How does a binder grip a surface where oily and charged groups sit side by side? This site, on a lysozyme inhibitor from Xanthomonadales, mixes tryptophan, phenylalanine and leucine with arginines and glutamates. A binder must cover the first group without leaving the second buried and unpaired.

Target sequence: MRWTWMLLSALATVHLAGCARDQSDTPTRPFTTEGVHFALTPSAARDCDPETVYEAVIGWRVQRPGRVRVDIRVDGAEGELFARSNEPEGSERTGPWVRRGMWFMLVDRDSGEVLAAQRAGPETCD

Starting nanobody: DVQLVESGGGLVQPGGSLRLSCAASESILSDFLMAWYRQGPGEQRELVAVIFRSGDTVYADSVKGRFTISRDNAKNMVYLLMSNLRPEDTAVYYCNRPSGGPWGQGTQVTVSS

Folding the sequences together gives this model.
């Protein structure tokens, strides 16, 4: 029981590396760091059809000391630049091109740190 | 702060083709994804197509299979090849970043019977 869980964790890590052309620059799950809000609204496409696109509003707020300059990137920390801002709080509309599974990454422009990452849903489909 | 200039519009018969061009004042923003929009008479501006740096594209349903967006990063150009044009494609066409920004003057496309 416990042995199989450990093996699954190790295999998952290796499998991500083994695909070579995958989203190696994206996280394995959504996250935010301390003091950071980052969200897509709506958070998901209306259905699981991979061709379905929708428009999202991407909002951010960074509650950290000092000046924060951010980039919002698609499908990786060095992925497509969607928007950039010198403001610690704001929002941007995408247009109707967001697909299920796209990653949006909030990146500190000066340090390259990924402050948050969210993935357009639905997370699970049958 | 990027300047974008659209060109290549004109009058065309239904079924015809046009190629629109979008010239950027700086690198096409080697990092930015780019888009074409259009605004028909009395309508809101709507997205037509998006092109990613990777070459991936997204099209509005109304233009899929007829329009092709492309880019030439060396020339700081984005293009929209429009084929099998229909009267409902009549609009002013604009290029821009998907997150917005200053709009150019656009280029008029008129598809007349």
């Amino acid at each position: 029981m416990r042995w199989t869980w450990m093996l699954l964790s190790a295999l998952a890590t290796v499998h991500l590396a083994g695909c070579a052309r995958d989203q190696s620059d994206t996280p394995t799950r959504p996250f935010t760091t301390e003091g950071v809000h980052f969200a897509l609204t709506p958070s998901a496409a209306r259905d699981c059809d991979p061709e379905t696109v929708y428009e999202a509003v991407i909002g951010w707020r960074v509650q950290r000391p000092g000046r924060v300059r951010v980039d919002i990137r698609v499908d990786g920390a060095e992925g497509e630049l969607f928007a950039r801002s010198n403001e610690p709080e704001g929002s941007e509309r995408t247009g109707p091109w967001v697909r299920r599974g796209m990653w949006f990454m909030l990146v500190d422009r000066d340090s390259g740190e990924v402050l948050a990452a969210q993935r357009a849903g639905p997370e699970t489909c049958d | 702060d990027v300047q974008l200039v659209e060109s290549g519009g004109g009058l065309v018969q239904p079924g015809g083709s046009l190629r629109l061009s979008c010239a950027a004042s700086e690198s096409i923003l080697s990092d930015f994804l780019m888009a074409w929009y259009r605004q028909g008479p009395g309508e809101q501006r709507e997205l037509v197509a998006v092109i990613f740096r990777s070459g991936d594209t997204v099209y509005a349903d109304s233009v899929k299979g007829r329009f092709t967006i492309s880019r030439d990063n060396a020339k700081n150009m984005v293009y929209l090849l429009m084929s099998n044009l229909r009267p409902e494609d009549t609009a002013v066409y604009y290029c821009n970043r998907p997150s917005g920004g200053p709009w150019g003057q656009g280029t008029q496309v008129t598809v007349s019977s």

Every structure and outcome here is a model's prediction, with nothing measured in a lab. Residues are numbered sequentially along each chain, not by an antibody scheme. Each candidate is built on, and compared with, the template, meaning the best design so far.

## Candidate 1: position 57

The first mutation is threonine 57 to asparagine, in the binder's CDR2, where the threonine only grazes the target's Arg99. Once it is introduced, the predicted interaction strengthens greatly.

Asn57 hydrogen-bonds to Arg99 through its backbone. Nearby, binder Phe52 gains contact with target Met102 and binder Arg53 packs against target Glu80, though binder Ser54 loses its bond to that glutamate. Asparagine tolerates backbone shapes that threonine resists, so it may let the loop settle better. This becomes the template.

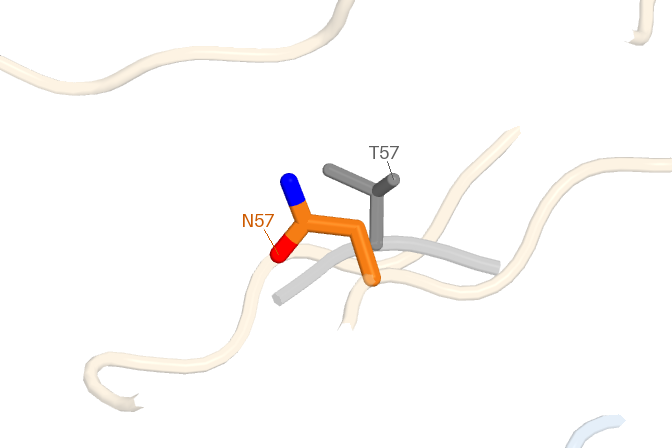
Threonine 57 to asparagine, with the old side chain gray and the new one orange; target residues, blue in these close-ups, are too distant to appear here. Here and below, any dashes link polar atoms that lie close in one sampled model; the text counts only contacts that most of the models share.

## Candidate 2: position 31

In CDR1, aspartate 31 to isoleucine replaces a residue that forms a salt bridge with target Arg73 and meets target Leu81 through packing and a backbone hydrogen bond. With this in the sequence, predicted affinity is far lower.

No reliable pose emerges. A branched, oily side chain may be a poor neighbor for the arginine's charge.

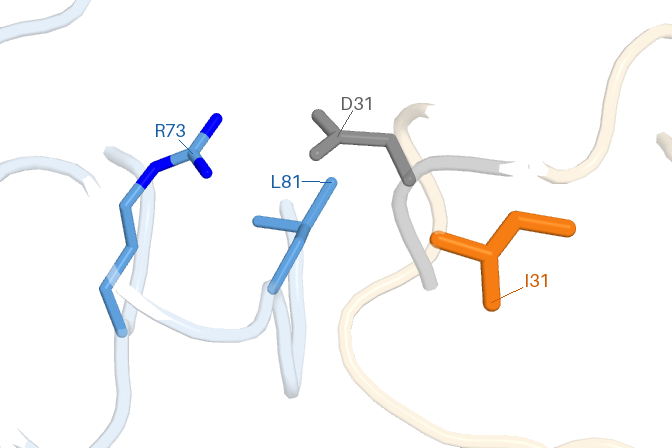
Aspartate 31 to isoleucine, overlaid on the earlier pose beside target Arg73 and Leu81.

## Candidate 3: position 52

Phenylalanine 52 to proline removes a CDR2 ring that rests against target Glu80, Trp97 and Met102. The model suggests that this loosens binding greatly.

The complex can no longer be placed with confidence. Proline probably cannot fill the ring's space, and it also constrains the backbone.

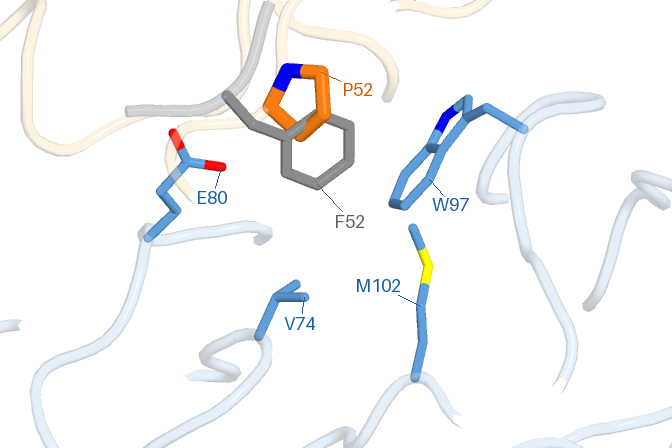
Phenylalanine 52 to proline, with target Val74, Glu80, Trp97 and Met102.

## Candidate 4: positions 31 and 32

Aspartate 31 to proline comes with phenylalanine 32 to methionine. The aspartate engages target Arg73 and Leu81, while the phenylalanine lies against target Leu81, Phe82 and Ala83. The predicted effect on binding is detrimental.

Pro31 merely brushes Glu80 and Leu81, and Met32 hardly reaches Leu81. The salt bridge, a backbone bond and most of the ring's packing disappear together, so either mutation could be responsible.

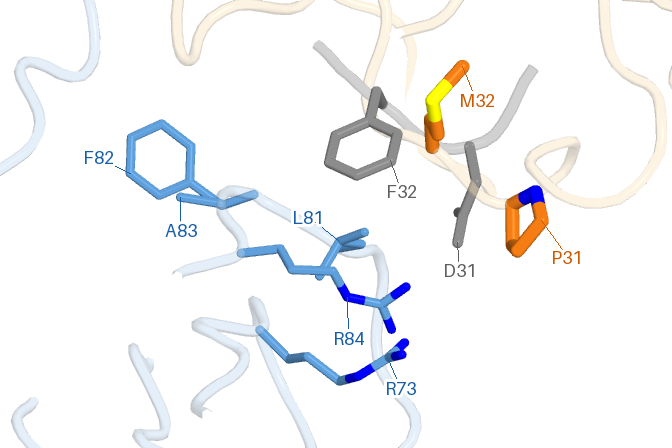
Aspartate 31 to proline and phenylalanine 32 to methionine, with target Arg73, Leu81, Phe82, Ala83 and Arg84.

## Candidate 5: positions 56 and 57

Aspartate 56 to serine and asparagine 57 to threonine alter two CDR2 residues that hold target Arg99, by a salt bridge and a backbone hydrogen bond respectively. Once both are introduced, the modeled interaction weakens sharply.

There is no trustworthy pose to inspect. Undoing the earlier gain at 57 probably contributes, although the serine's share is unresolved.

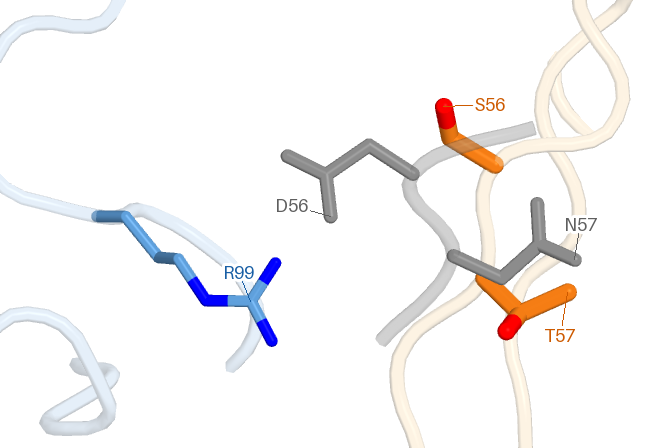
Aspartate 56 to serine and asparagine 57 to threonine, near target Arg99.

## Candidate 6: position 58

Valine 58 to leucine lengthens a CDR2 side chain that sits against target Trp97. With leucine in place, expected affinity is lower.

Leu58 still touches Trp97, but binder Asn57 loses its backbone bond to target Arg99. The extra bulk may nudge the neighboring backbone out of position.

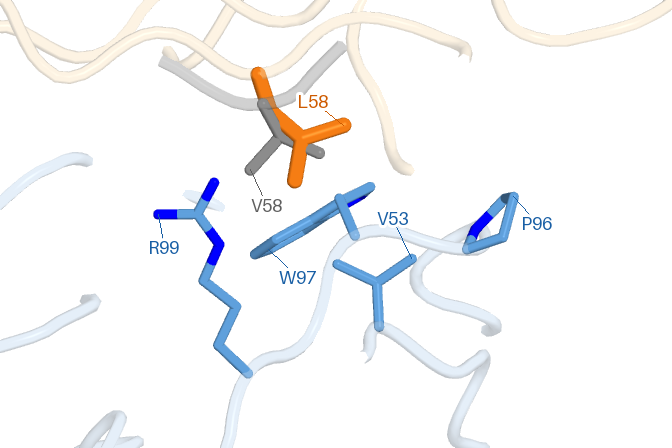
Valine 58 to leucine, with target Val53, Pro96, Trp97 and Arg99.

## Candidate 7: position 53

Arginine 53 to serine changes a busy CDR2 residue. The arginine hydrogen-bonds to the backbone of target Glu78 and Gly79, and holds Glu80 by a salt bridge, packing and a backbone bond. It also lies near the like charge of target Arg73. The modeled complex suggests looser binding.

Ser53 keeps the backbone bond to Glu80 and adds one from its side chain, but the other contacts go. Serine may simply be too small to pack against the glutamate.

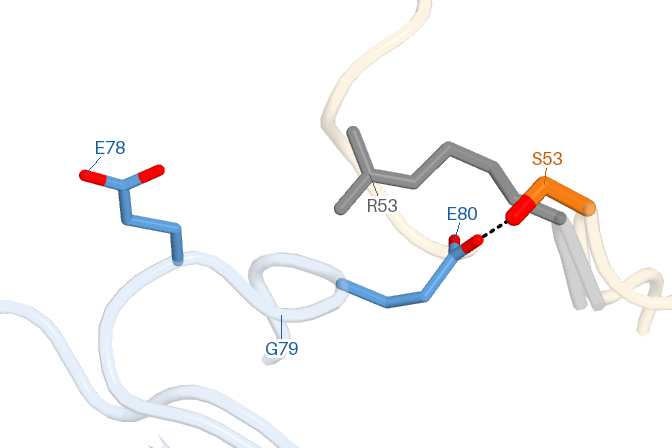
Arginine 53 to serine, with target Glu78, Gly79 and Glu80.

## Candidate 8: positions 50 and 58

Valine 50 to phenylalanine and valine 58 to tryptophan enlarge two CDR2 residues that both contact target Trp97. The computed effect is strongly detrimental.

The model finds no convincing arrangement. Two large rings probably crowd the space that the target's tryptophan needs.

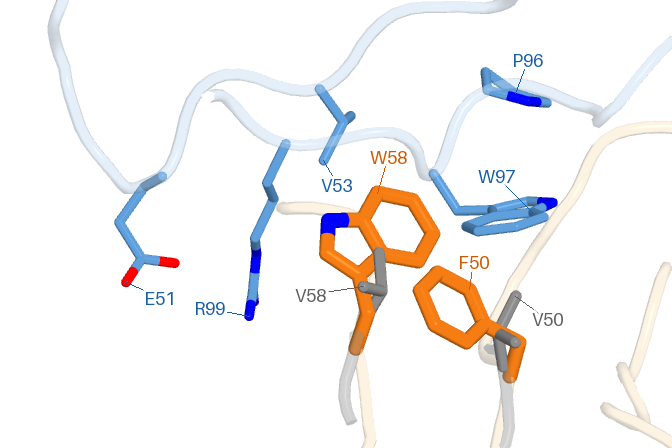
Valine 50 to phenylalanine and valine 58 to tryptophan, overlaid on the earlier pose with target Glu51, Val53, Pro96, Trp97 and Arg99.

## Candidate 9: positions 33 and 56

Leucine 33 to tyrosine, in CDR1, accompanies aspartate 56 to tyrosine. The leucine packs against target Glu80, Phe82 and Trp97 and shares a backbone bond with Leu81; the aspartate pairs with target Arg99. With both introduced, the predicted interaction persists essentially unaltered.

Tyr33 keeps the packing and hydrogen-bonds to Glu80 and Trp97, but not Leu81. Tyr56 bonds to the Trp97 backbone and leans on Arg99 and Met102. Meanwhile, binder Leu47, Phe52 and Arg53 each lose a contact. Gains and losses seem to cancel, and the template stays.

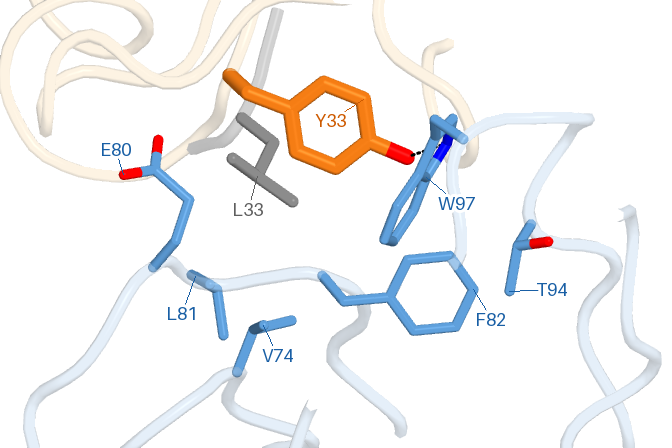
Leucine 33 to tyrosine, with target Val74, Glu80, Leu81, Phe82, Thr94 and Trp97.

## Candidate 10: positions 50 and 57

Valine 50 to isoleucine and asparagine 57 to lysine affect contacts with target Trp97 and Arg99, respectively. With this pair in the sequence, predicted affinity is much lower.

No dependable pose results. Isoleucine could crowd the tryptophan, or lysine could repel the arginine; the pair cannot tell us which.

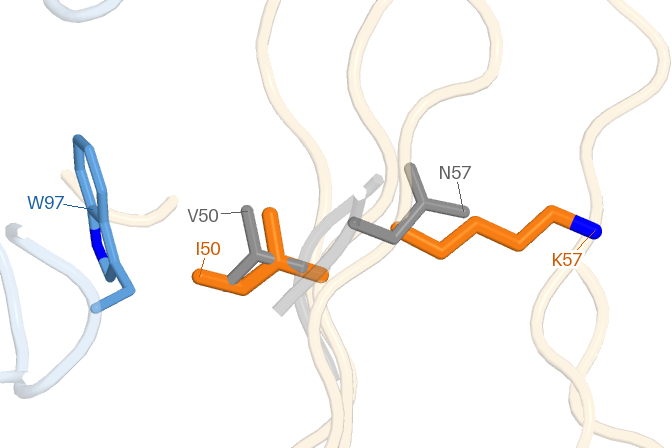
Valine 50 to isoleucine and asparagine 57 to lysine, with target Trp97.

## Candidate 11: positions 53 and 56

Arginine 53 to serine returns, now with aspartate 56 to serine. The original residues form salt bridges with target Glu80 and Arg99, respectively. The model suggests that binding loosens relative to the template.

Ser53 hydrogen-bonds to Glu80, and the Ser56 backbone bonds to Arg99. The result resembles that of Ser53 alone, suggesting that the charge at 56 matters little.

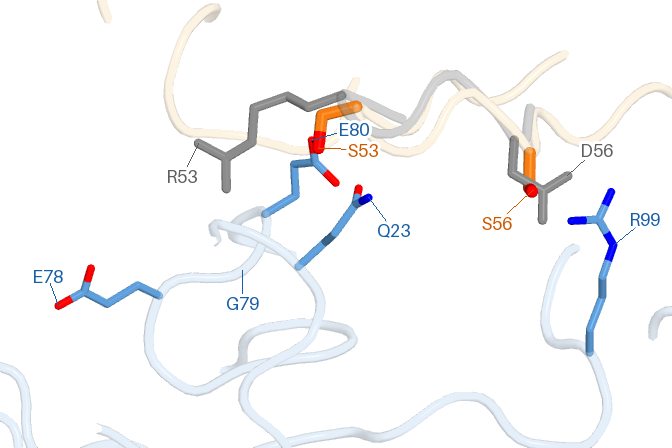
Arginine 53 and aspartate 56 each changed to serine, with target Gln23, Glu78, Gly79, Glu80 and Arg99.

## Candidate 12: positions 53 and 56

Arginine 53 to leucine and aspartate 56 to asparagine remove the same salt bridges to target Glu80 and Arg99. The predicted effect is strongly favorable.

Leu53 retains both the packing and the backbone bond to Glu80, without placing a positive charge near target Arg73. Asn56 bonds to Arg99 through backbone and side chain. Binder Val58 also reaches target Val53, while binder Phe32 loses target Phe82. Exposed salt bridges often yield little because water competes for the charges, so well-fitted neutral groups may do better. The pair shares the credit and enters the template.

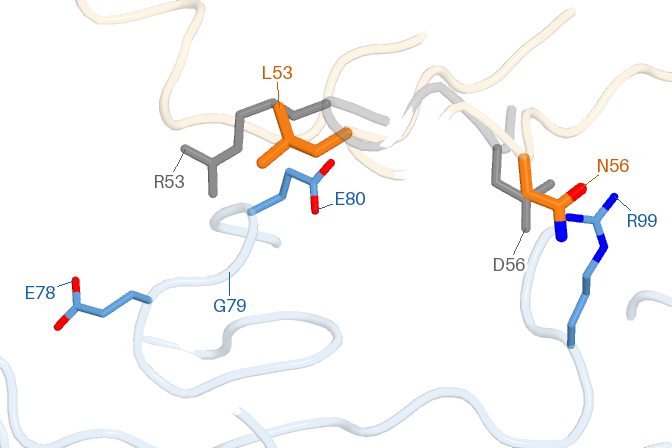
Arginine 53 to leucine and aspartate 56 to asparagine, with target Glu78, Gly79, Glu80 and Arg99.

## Candidate 13: positions 56 and 57

Asparagine 56 to serine and asparagine 57 to threonine replace two residues hydrogen-bonded to target Arg99. Once they are introduced, the computed interaction weakens greatly.

Ser56 makes no lasting contact, Thr57 only skims Arg99, and binder Val58 leaves target Val53. Added packing by binder Asp31 and Phe52 does not compensate. The hold on Arg99 appears to anchor this end of the loop.

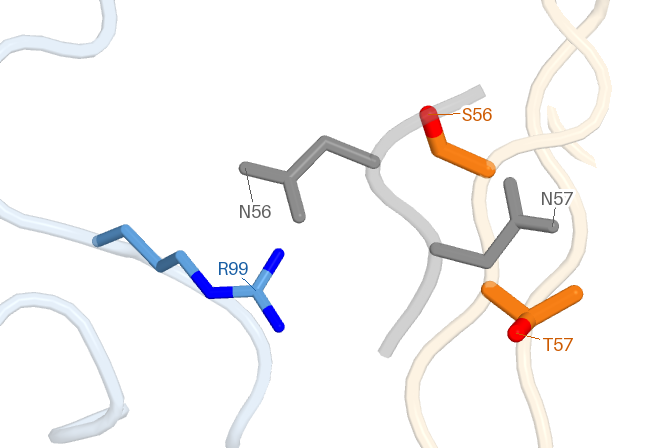
Asparagine 56 to serine and asparagine 57 to threonine, beside target Arg99.

## Candidate 14: position 32

Phenylalanine 32 to histidine swaps a ring that now packs only against target Leu81. With histidine present, expected affinity is about the same.

His32 keeps that contact, and binder Lys64 gains a salt bridge to target Glu51 with no evident net benefit. A smaller, more polar ring seems sufficient here. The template is unchanged.

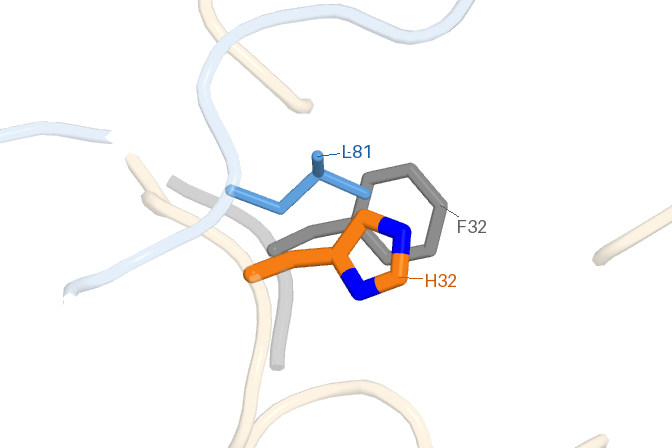
Phenylalanine 32 to histidine, beside target Leu81.

## Candidate 15: positions 51 and 53

Isoleucine 51 to leucine joins leucine 53 to asparagine in CDR2. The isoleucine scarcely meets target Glu80, whereas Leu53 packs against it and bonds to it through the backbone. The modeled complex suggests tighter binding.

Leu51 remains marginal, while Asn53 keeps both contacts and adds a side-chain hydrogen bond to Glu80. An amide that both packs and donates a bond plausibly suits the glutamate, although Leu51 could help by shaping the loop. Both mutations are carried forward.

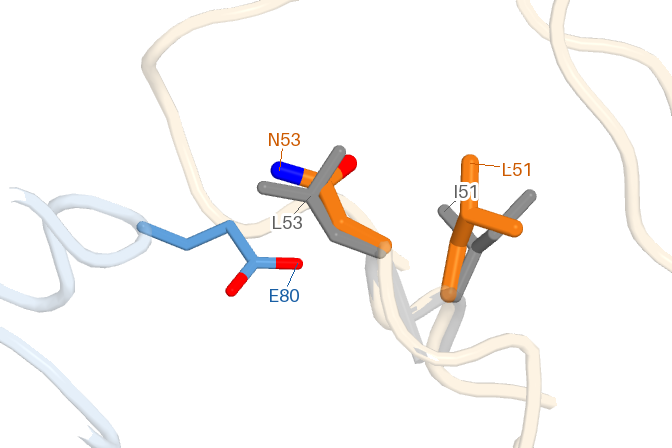
Isoleucine 51 to leucine and leucine 53 to asparagine, with target Glu80.

## Candidate 16: positions 31 and 56

Aspartate 31 to glutamine is paired with asparagine 56 to tyrosine. The aspartate engages target Arg73 and the Leu81 backbone, and the asparagine bonds to target Arg99. The predicted effect is roughly neutral.

Gln31 loses the salt bridge but keeps the backbone bond. Tyr56 retains a backbone bond to Arg99, packs against it, and bonds to target Glu51 and the Pro50 backbone. Either the salt bridge is dispensable or the tyrosine makes up for it. The template stands.

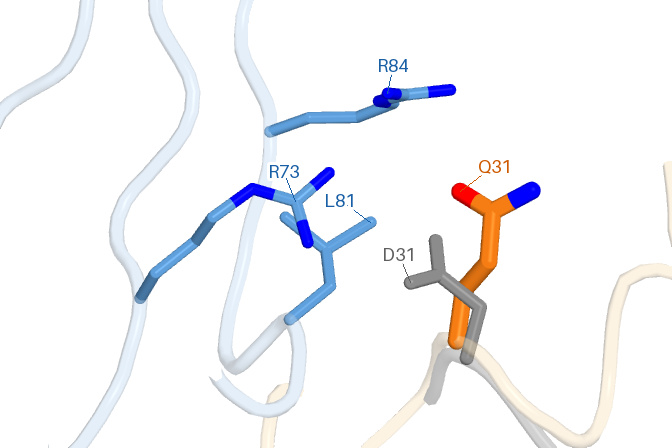
Aspartate 31 to glutamine, with target Arg73, Leu81 and Arg84.

## Candidate 17: positions 52 and 53

Phenylalanine 52 to tryptophan and asparagine 53 to lysine change the ring against target Trp97 and Met102 and the amide bonded to target Glu80. With both introduced, the modeled interaction weakens markedly.

Trp52 reaches additional target residues, Val74 and Glu80, but binder Asn56 and Asn57 lose their bonds to Arg99. Lys53 gives up the side-chain bond to Glu80 and brings positive charge near target Arg73. The larger ring may displace the loop, and repulsion may add to the cost.

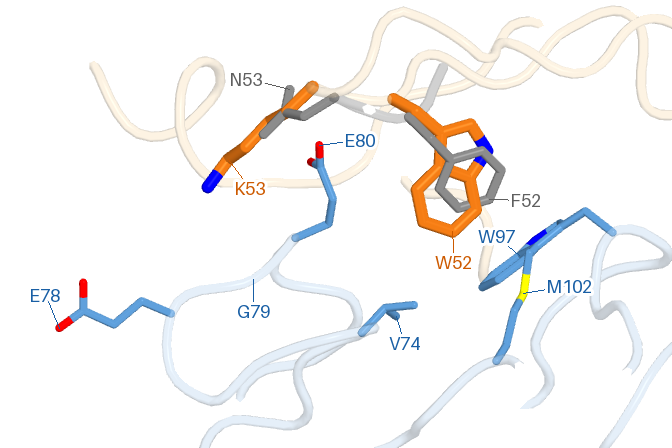
Phenylalanine 52 to tryptophan and asparagine 53 to lysine, with target Val74, Glu78, Gly79, Glu80, Trp97 and Met102.

## Candidate 18: position 58

Valine 58 to aspartate puts an acid where the binder packs against target Val53 and Trp97. With it in the sequence, predicted affinity is far lower.

The model cannot settle on a pose. Burying a charge against these nonpolar side chains is probably too costly.

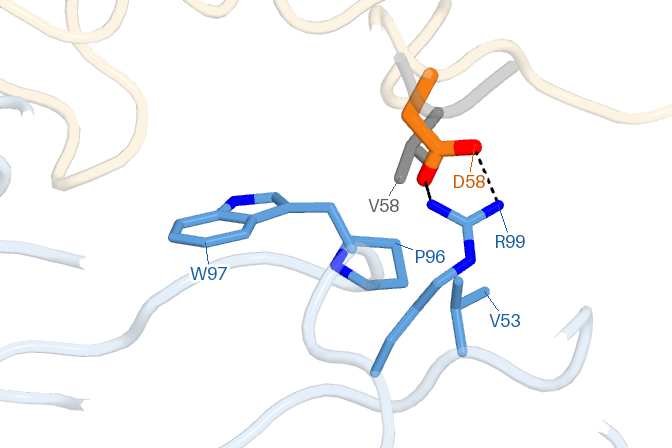
Valine 58 to aspartate, with target Val53, Pro96, Trp97 and Arg99.

## What this target asks of a binder

The best design overall is candidate 15, predicted to bind far better than the start and with a confidently modeled interface. It carries isoleucine 51 to leucine, plus asparagine in place of arginine 53, aspartate 56 and threonine 57.

Final sequence: DVQLVESGGGLVQPGGSLRLSCAASESILSDFLMAWYRQGPGEQRELVAVLFNSGNNVYADSVKGRFTISRDNAKNMVYLLMSNLRPEDTAVYYCNRPSGGPWGQGTQVTVSS

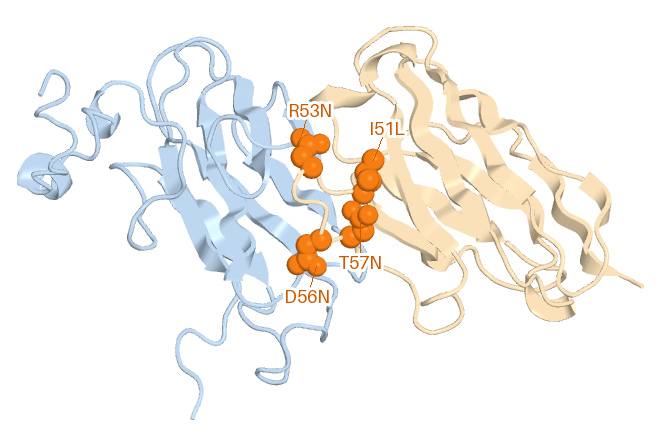
The final complex, with the target pale blue, the binder pale orange and the side chains that differ from the start as orange spheres.

The predictions favor a snug nonpolar cradle for target Trp97, formed by binder Leu33, Leu47, Val50, Phe52, Val58 and Pro98. Phenylalanine suits 52 and valine suits 50 and 58; every candidate that enlarges one of these fares worse, as do proline at 52 and aspartate at 58.

Around that core, they favor neutral hydrogen-bonding groups: asparagine at binder position 53 for target Glu80, and at 56 and 57 for target Arg99. Tyrosine appears tolerable at 56, but serine at 53 and threonine at 57 are best avoided, as is lysine at either, though it appears only alongside other mutations.

Along target Leu81 and Phe82, the modeled interface relies on backbone bonds from binder positions 31, 33 and 99. Here the predictions favor a ring at 32 and a polar residue at 31, rather than isoleucine or proline.